Scientist: What is the target, and where does the binder sit?

Colleague: It is a protein tyrosine phosphatase. The site spans several helices and loops, mixing acidic side chains with hydrophobic patches. Every structure and binding verdict here is a computer prediction, not a measurement.

Scientist: The target sequence is: MDLDWPGCRNVRDVGGLPTADGRVVREGVLIRADSLQYLNADGIEAVRRSGVSRILDLRGDGEVAIAPTPFTGTPLAVRQSLADPADPDHGQATIVAACTWMLDKRPELFAAAVKAIADEQDGAVVVHCHGGKDRTGMIVALALSVAGVPEEEIVADYYLTQSRLAQWLEEQLAEEPEVAKHPEMIEFRDTRAESIVAILRHLDEKYGGPEAYLRHGGLTDEDLEKLRARLVA

The starting nanobody, our first template, is: EVQLQESGGGLVQAGGSLRLSCAASGSLFSIYATGWYRQAPGKQREVVAVIDSRGITNYVDSVKGRFTISRDNAKNTVYLQMNSLKPEDTAVYYCNVERYFGPPYQEWGKGTLVTVSS

The two are predicted to dock like this:
């Protein structure tokens, strides 16, 4: 369900997605978003009216420093980066390589982000990065997998980002003519269903699936049951 | 793919100035954000100053008004002018480049030591 937060372009509640056992994901629990840095006063009010009790900012220190949100530094927002800046980064050639590198390097950080969704009981949790695409997409895919959402529905939800960001990407490229000269950099801004499919396959092949990955990152059976109870029934 | 080399660190007395430089390899420097971070002994690496591809800057509060970040895309170089240095500015200073669109990407220099004596 798309949410209208003035200043954002890629915001939706994942509620209503079907589970394999015939239930549905609850509304008002998990919201995925692009960066909140552009929220105006109406947008800030829209966030409050959405029943949000926690914002997980998945961005790194440099991103937050250059582009703080209206909630940065407040108790509502928690920085939950998916990478440690001290770790060597090899410069990955593709979206899939970059995402799988992140997953493999710091599984405890991904697990901590998912645990934060499970632990919050007072209202909706917002998860966002810059575009709400890759870092957000991985956290959402992990959470939805634990909830029992079929892979095809997880992929379809991930791919909704393509249309939500299409106009914004055209506007950004018009403002950044140097980026337009580099097709590989345009590719990194694109949303492709095969990217999340390949990421989910990596989780299956290396870890035995999303739930096993989260256990590898430190989630307990209790954490996973809390997450299911929060997301489904 | 991007290699970074810092220079300009050293020993300086409190109240003094230093200018750090970071040269980047590769043709993509101009499209990345870039910045300076520092790590004091026993502490975590922290952001000091950042500048994006459009030239927009930001600073941690403790250095505002004393430090200035700038970039020269023709030379693939980012600079940190550090004025009115204090002993608490003593740290290893690292430059980086970052990509925020799509999956994040960053590369780090090896660091340059700045020691501010009282």

Colleague: Numbering is sequential along each chain, with no antibody scheme. Replaced residues are the binder's, and the partners they touch are the target's. Each variant is compared with the template, the best design so far.

Scientist: What does P104D do in CDR3, where Pro104 rests against Met102 and Arg135?

Colleague: It underperforms in silico. Asp104 loses both partners and only grazes Asp89. A rigid, nonpolar ring probably suits this spot better than a carboxylate beside another acid.

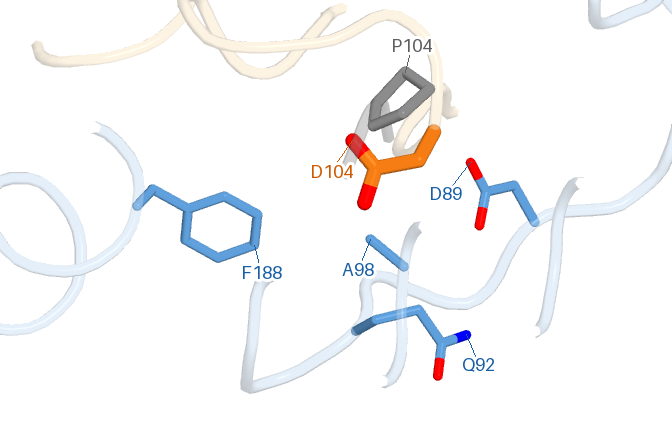
P104D near Asp89, Ala98 and Phe188, with the old side chain gray, the new one orange and target residues blue. Throughout, dashed lines are the polar contacts of just the one model drawn; only those that persist from model to model count as bonds in the text.

Scientist: And S53R with F101L? Ser53 in CDR2 has no steady partner, while Phe101 in CDR3 meets Phe188 and Arg189.

Colleague: The pair scores about level, so the template stays. Arg53 forms a salt bridge with Glu176, and Leu101 trades Phe188 for Trp168 and Leu169. Gains and losses may cancel.

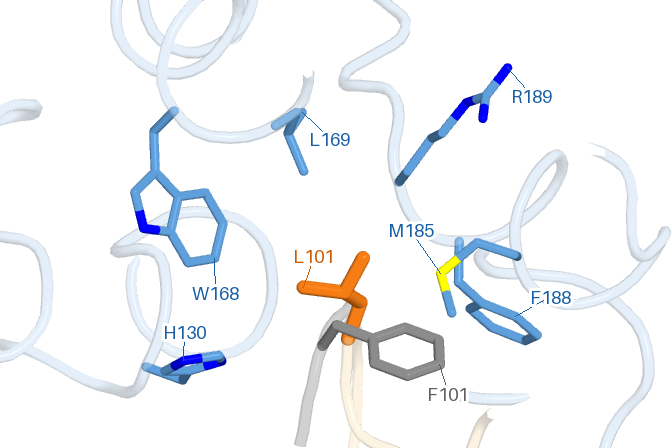
F101L among Trp168, Leu169, Phe188 and Arg189.

Scientist: What about S27G, D52Q and I56V? Ser27 in CDR1 brushes His182; in CDR2, Asp52 lies against Ile66 and Ile56 skims it.

Colleague: That is a poorer predicted binder. None of the new residues holds a steady contact. Uncovering the hydrophobic Ile66 may be the cost, though no replacement is isolated.

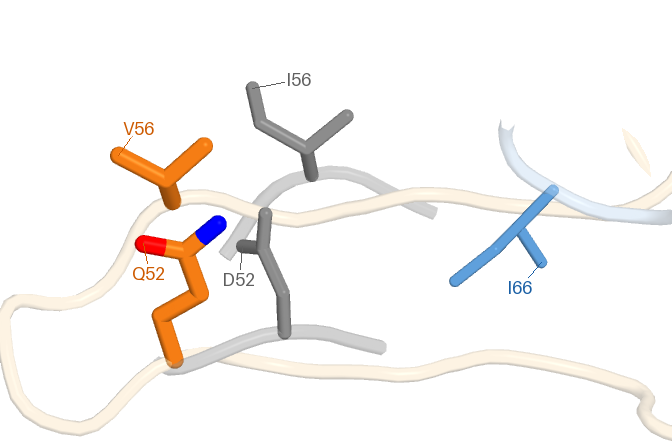
D52Q and I56V beside Ile66.

Scientist: Asn58 in CDR2 touches Ala65 and hydrogen-bonds to its backbone. How does N58S fare?

Colleague: It outperforms in silico and becomes the template. Ser58 keeps the hold on Ala65 and adds Ile66. A smaller polar side chain plausibly lets the binder settle closer to this helix.

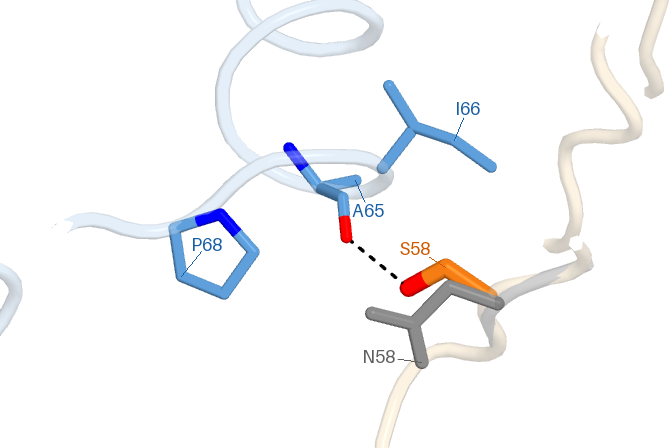
N58S with Ala65, Ile66 and Pro68.

Scientist: What happens with I31N in CDR1, where Ile31 covers Glu178, Val179 and Met185?

Colleague: It is predicted to be tolerated, with no gain, so Ile31 stays. Asn31 retains only Met185, suggesting that the other contacts contribute little here.

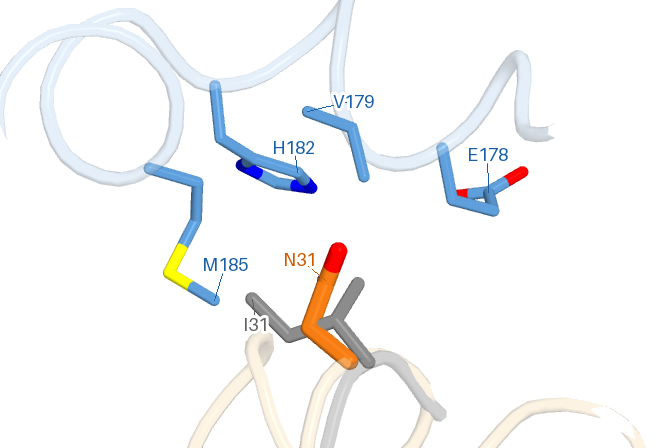
I31N near Glu178, Val179, His182 and Met185.

Scientist: Suppose I31W comes with I56V and Q106L. Ile31 has those same partners, Ile56 now leans on Ile66, and Gln106 in CDR3 grazes Asp84, Pro85 and Asp89.

Colleague: This is a better predicted binder, and all three enter the template. Trp31 adds Glu176, Val56 keeps Ile66, and Leu106 lies against Gly91, making a backbone hydrogen bond with His90. The binder repositions, and its Arg99 gains a salt bridge to Asp89. A better-seated CDR3 may explain it, but the credit cannot be divided.

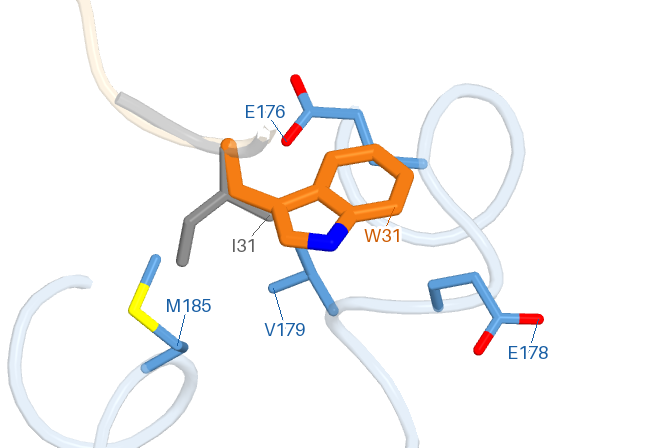
I31W against Glu176, Glu178, Val179 and Met185.

Scientist: How about W31I, F101L and Y105R? Trp31 spans the Val179 patch, and Phe101 meets His130, Trp168, Phe188 and Arg189. Tyr105 in CDR3 covers Ala83, Asp84 and Pro85, hydrogen-bonding to the backbones of Asp61 and Asp89.

Colleague: Together they are predicted to weaken binding greatly. Ile31 keeps most of its patch, but Leu101 loses Phe188, and Arg105 retains only a hydrogen bond to Asp89. The binder shifts and its Arg99 salt bridge breaks. Lost aromatic packing is a plausible cause.

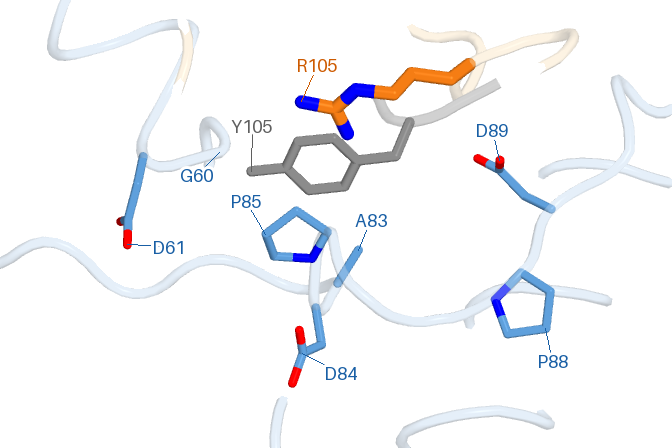
Y105R near Asp61, Ala83, Asp84, Pro85 and Asp89.

Scientist: And R99W, Y100E and L106A, all in CDR3? Arg99 pairs with Asp89 and touches Phe188. Tyr100 meets Glu63, His130 and Arg135, and Leu106 holds His90 and Gly91.

Colleague: That variant scores far below the template. In an altered pose, Trp99 touches Met185 and Phe188 but cannot form the salt bridge, Glu100 scarcely reaches His130, and Ala106 bonds to Gly91's backbone. Removing a positive charge and adding a negative one probably suits this acidic site badly.

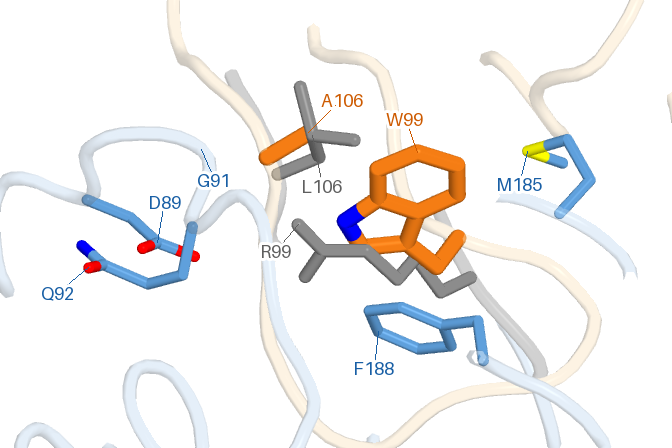
R99W and L106A with Asp89, Gly91, Met185 and Phe188.

Scientist: What of T57G, E98D and Y105N? Thr57 in CDR2 skims Ile66, Glu98 in CDR3 skims Gly62 and Glu63, and Tyr105 lies across Ala83 to Pro85.

Colleague: They are predicted to be severely damaging. Gly57 and Asp98 have no steady partners, and Asn105 moves to Gly91 and Gln92. The displaced binder loses hydrogen bonds from its Tyr37 to Gly62 and its Ser58 to Ala65. Tyr105 gives up most, making it the likeliest suspect.

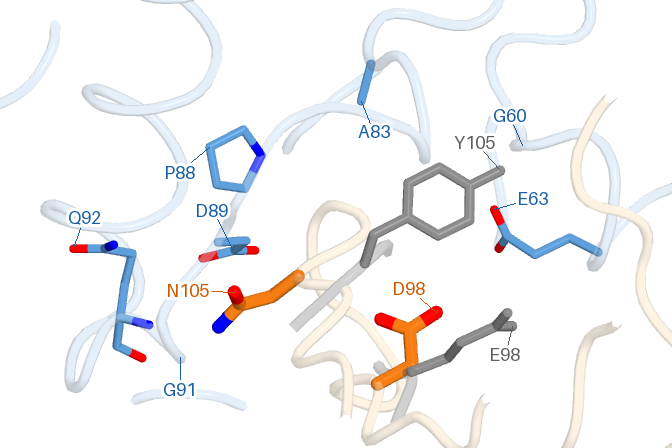
Y105N and E98D near Glu63, Ala83, Gly91 and Gln92.

Scientist: Val56 rests on Ile66. What does V56R change?

Colleague: It scores about the same, and Val56 stays. Arg56 only brushes Tyr38 and Ile66, so this contact seems peripheral.

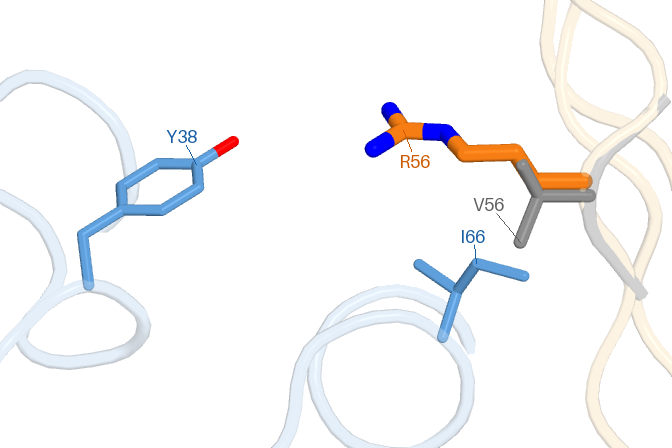
V56R beside Tyr38 and Ile66.

Scientist: Consider L28V, P103T and Y105F. Leu28 in CDR1 touches His182 and Met185. Pro103 in CDR3 nestles among Asp89, Ala98, Trp101 and Met102, while Tyr105 bonds to Asp61's backbone.

Colleague: The result is a far poorer predicted binder. The pose changes, leaving Val28 and Thr103 without steady partners. Phe105, lacking the hydroxyl, moves to His90 and Gly91. Any of these losses could matter.

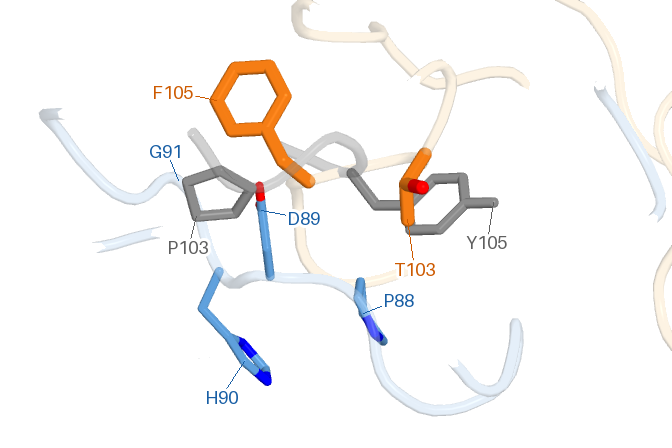
Y105F and P103T near Pro88, Asp89, His90 and Gly91, with the old binder laid onto the new pose.

Scientist: What about P103V alone, in that same niche by Ala98 and Trp101?

Colleague: It underperforms heavily in silico. Val103 touches only Pro88 and Trp101, and the binder moves, losing its hydrogen bonds to Gly62 and Ala65. Valine is nonpolar too, so proline's ring and backbone constraint probably matter by shaping CDR3.

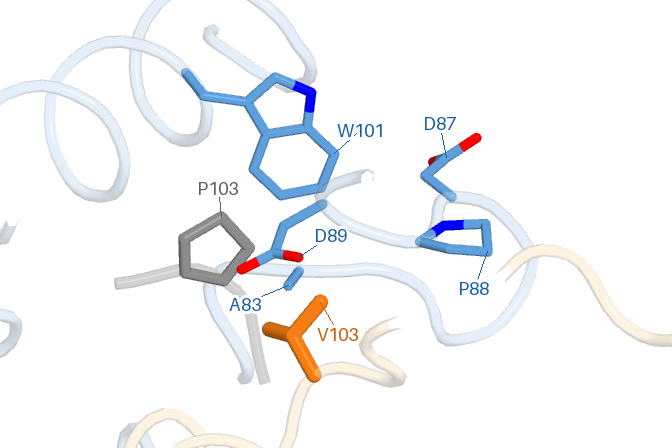
P103V near Pro88, Asp89 and Trp101, with the old binder laid onto the new pose.

Scientist: And S58N with F101L and Y105R? Ser58 holds Ala65 and Ile66, Phe101 reaches Trp168 and Phe188, and Tyr105 covers Ala83 to Pro85.

Colleague: This is predicted to weaken binding sharply. No reliable binding arrangement emerges, so contacts cannot explain it. It does undo a favorable replacement while removing two aromatic rings.

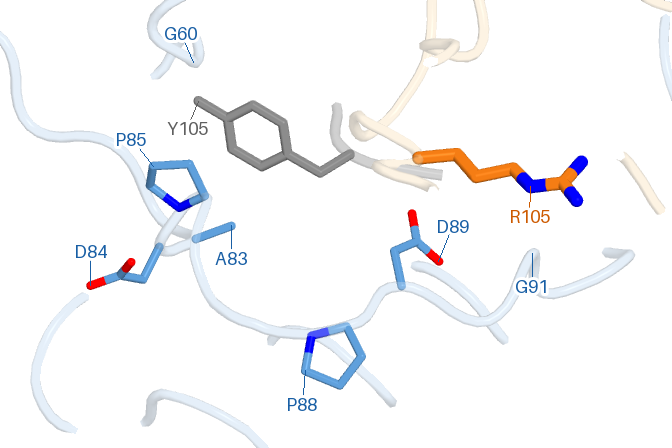
Y105R with Ala83, Asp84, Pro85 and Asp89.

Scientist: How do S53R and L106R fare? Ser53 has no steady partner, and Leu106 sits along His90 and Gly91.

Colleague: They score far below the template. Arg53 pairs with Glu176, while Arg106 turns toward Asp84, Pro85 and Asp89. The binder shifts, and its Arg99 loses Asp89. Since S53R was tolerated in an earlier pair, Arg106 disturbing CDR3 seems the likelier cause.

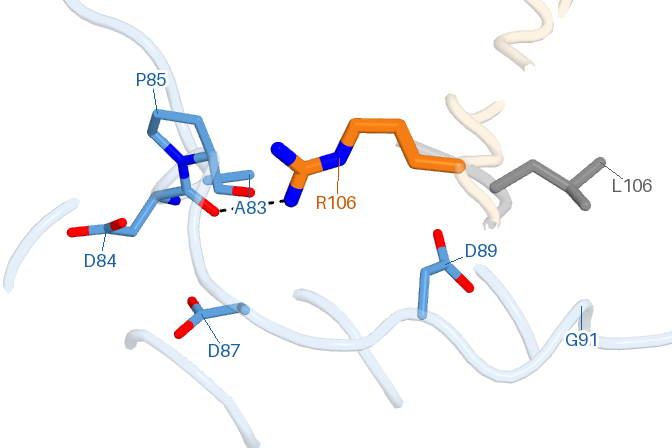
L106R near Asp84, Pro85, Asp89 and Gly91.

Scientist: What does L28H do, given that Leu28 touches His182 and Met185?

Colleague: It is predicted to be damaging. His28 only grazes His182, and the binder's Trp31 loses Glu178. The more polar ring probably fits beside Met185 less well than leucine.

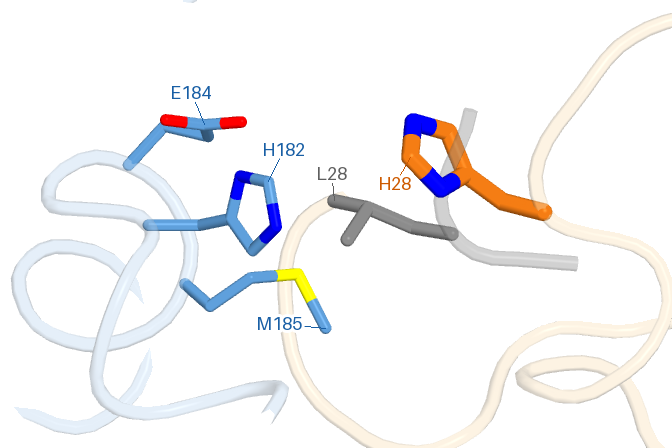
L28H near His182, Glu184 and Met185.

Scientist: And W31I with S53R? Trp31 covers Glu176, Glu178, Val179 and Met185, while Ser53 remains unpartnered.

Colleague: The pair is predicted to strengthen binding and becomes the template. Ile31 meets Val179, His182, Glu184 and Met185. Arg53 touches Val179 and forms a salt bridge with Glu176, despite the like charge of the target's Arg189 nearby. The binder's Ser27 and Tyr32 gain hydrogen bonds to His182 and Glu184. Removing tryptophan may free Glu176 for arginine, though neither replacement is isolated.

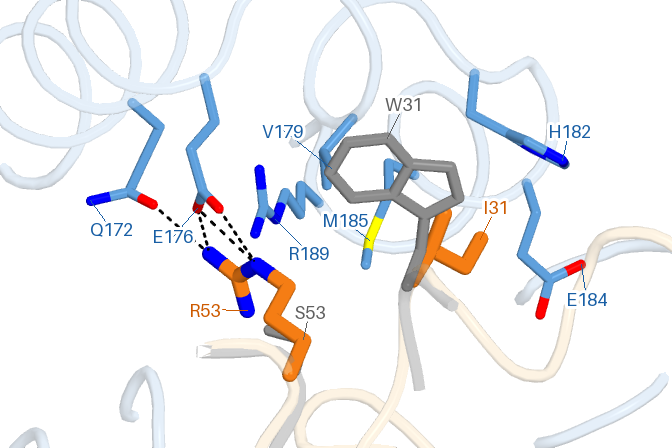
W31I and S53R with Glu176, Val179, Glu184, Met185 and Arg189.

Scientist: What about S58W with E107T? Ser58 holds Ala65 and Ile66, and Glu107 in CDR3 hydrogen-bonds to His90.

Colleague: It underperforms in silico. Trp58 keeps both partners and Thr107 switches to Asp89, but the binder's Ser27 loses His182 and its Val50 loses Gly62. Extra bulk may unsettle the fit, though E107T could equally be responsible.

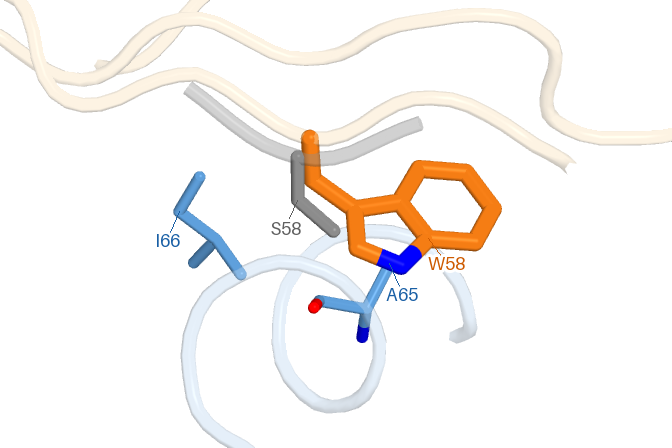
S58W beside Ala65 and Ile66.

Scientist: Which design comes out best overall?

Colleague: The one carrying S53R, I56V, N58S and Q106L, with Ile31 restored. It is a far better predicted binder than the start, and its interface is modelled confidently.

Its sequence is: EVQLQESGGGLVQAGGSLRLSCAASGSLFSIYATGWYRQAPGKQREVVAVIDRRGVTSYVDSVKGRFTISRDNAKNTVYLQMNSLKPEDTAVYYCNVERYFGPPYLEWGKGTLVTVSS

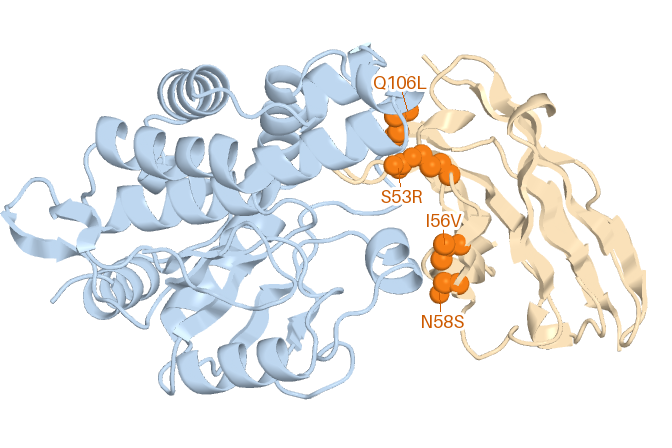
The final complex, with the target pale blue, the binder pale orange and side chains differing from the start as orange spheres.

Scientist: So what does this target want from a binder?

Colleague: The predictions favor a CDR3 that keeps its shape, with prolines at 103 and 104 the best supported by single replacements. Combined variants suggest keeping Arg99 for Asp89 and Glu184, aromatic rings at 100 and 101 near His130, Tyr105 across Ala83 to Pro85, and Leu106 beside Gly91.

Outside CDR3, they favor a small polar Ser58 at Ala65 and Ile66, a nonpolar Leu28, and Arg53 reaching Glu176 alongside Ile31. Positions 31 and 56 tolerate some variation. The predictions argue against new acids at 100 or 104 and, from combined replacements only, against arginine at 105 or 106, even on so acidic a surface.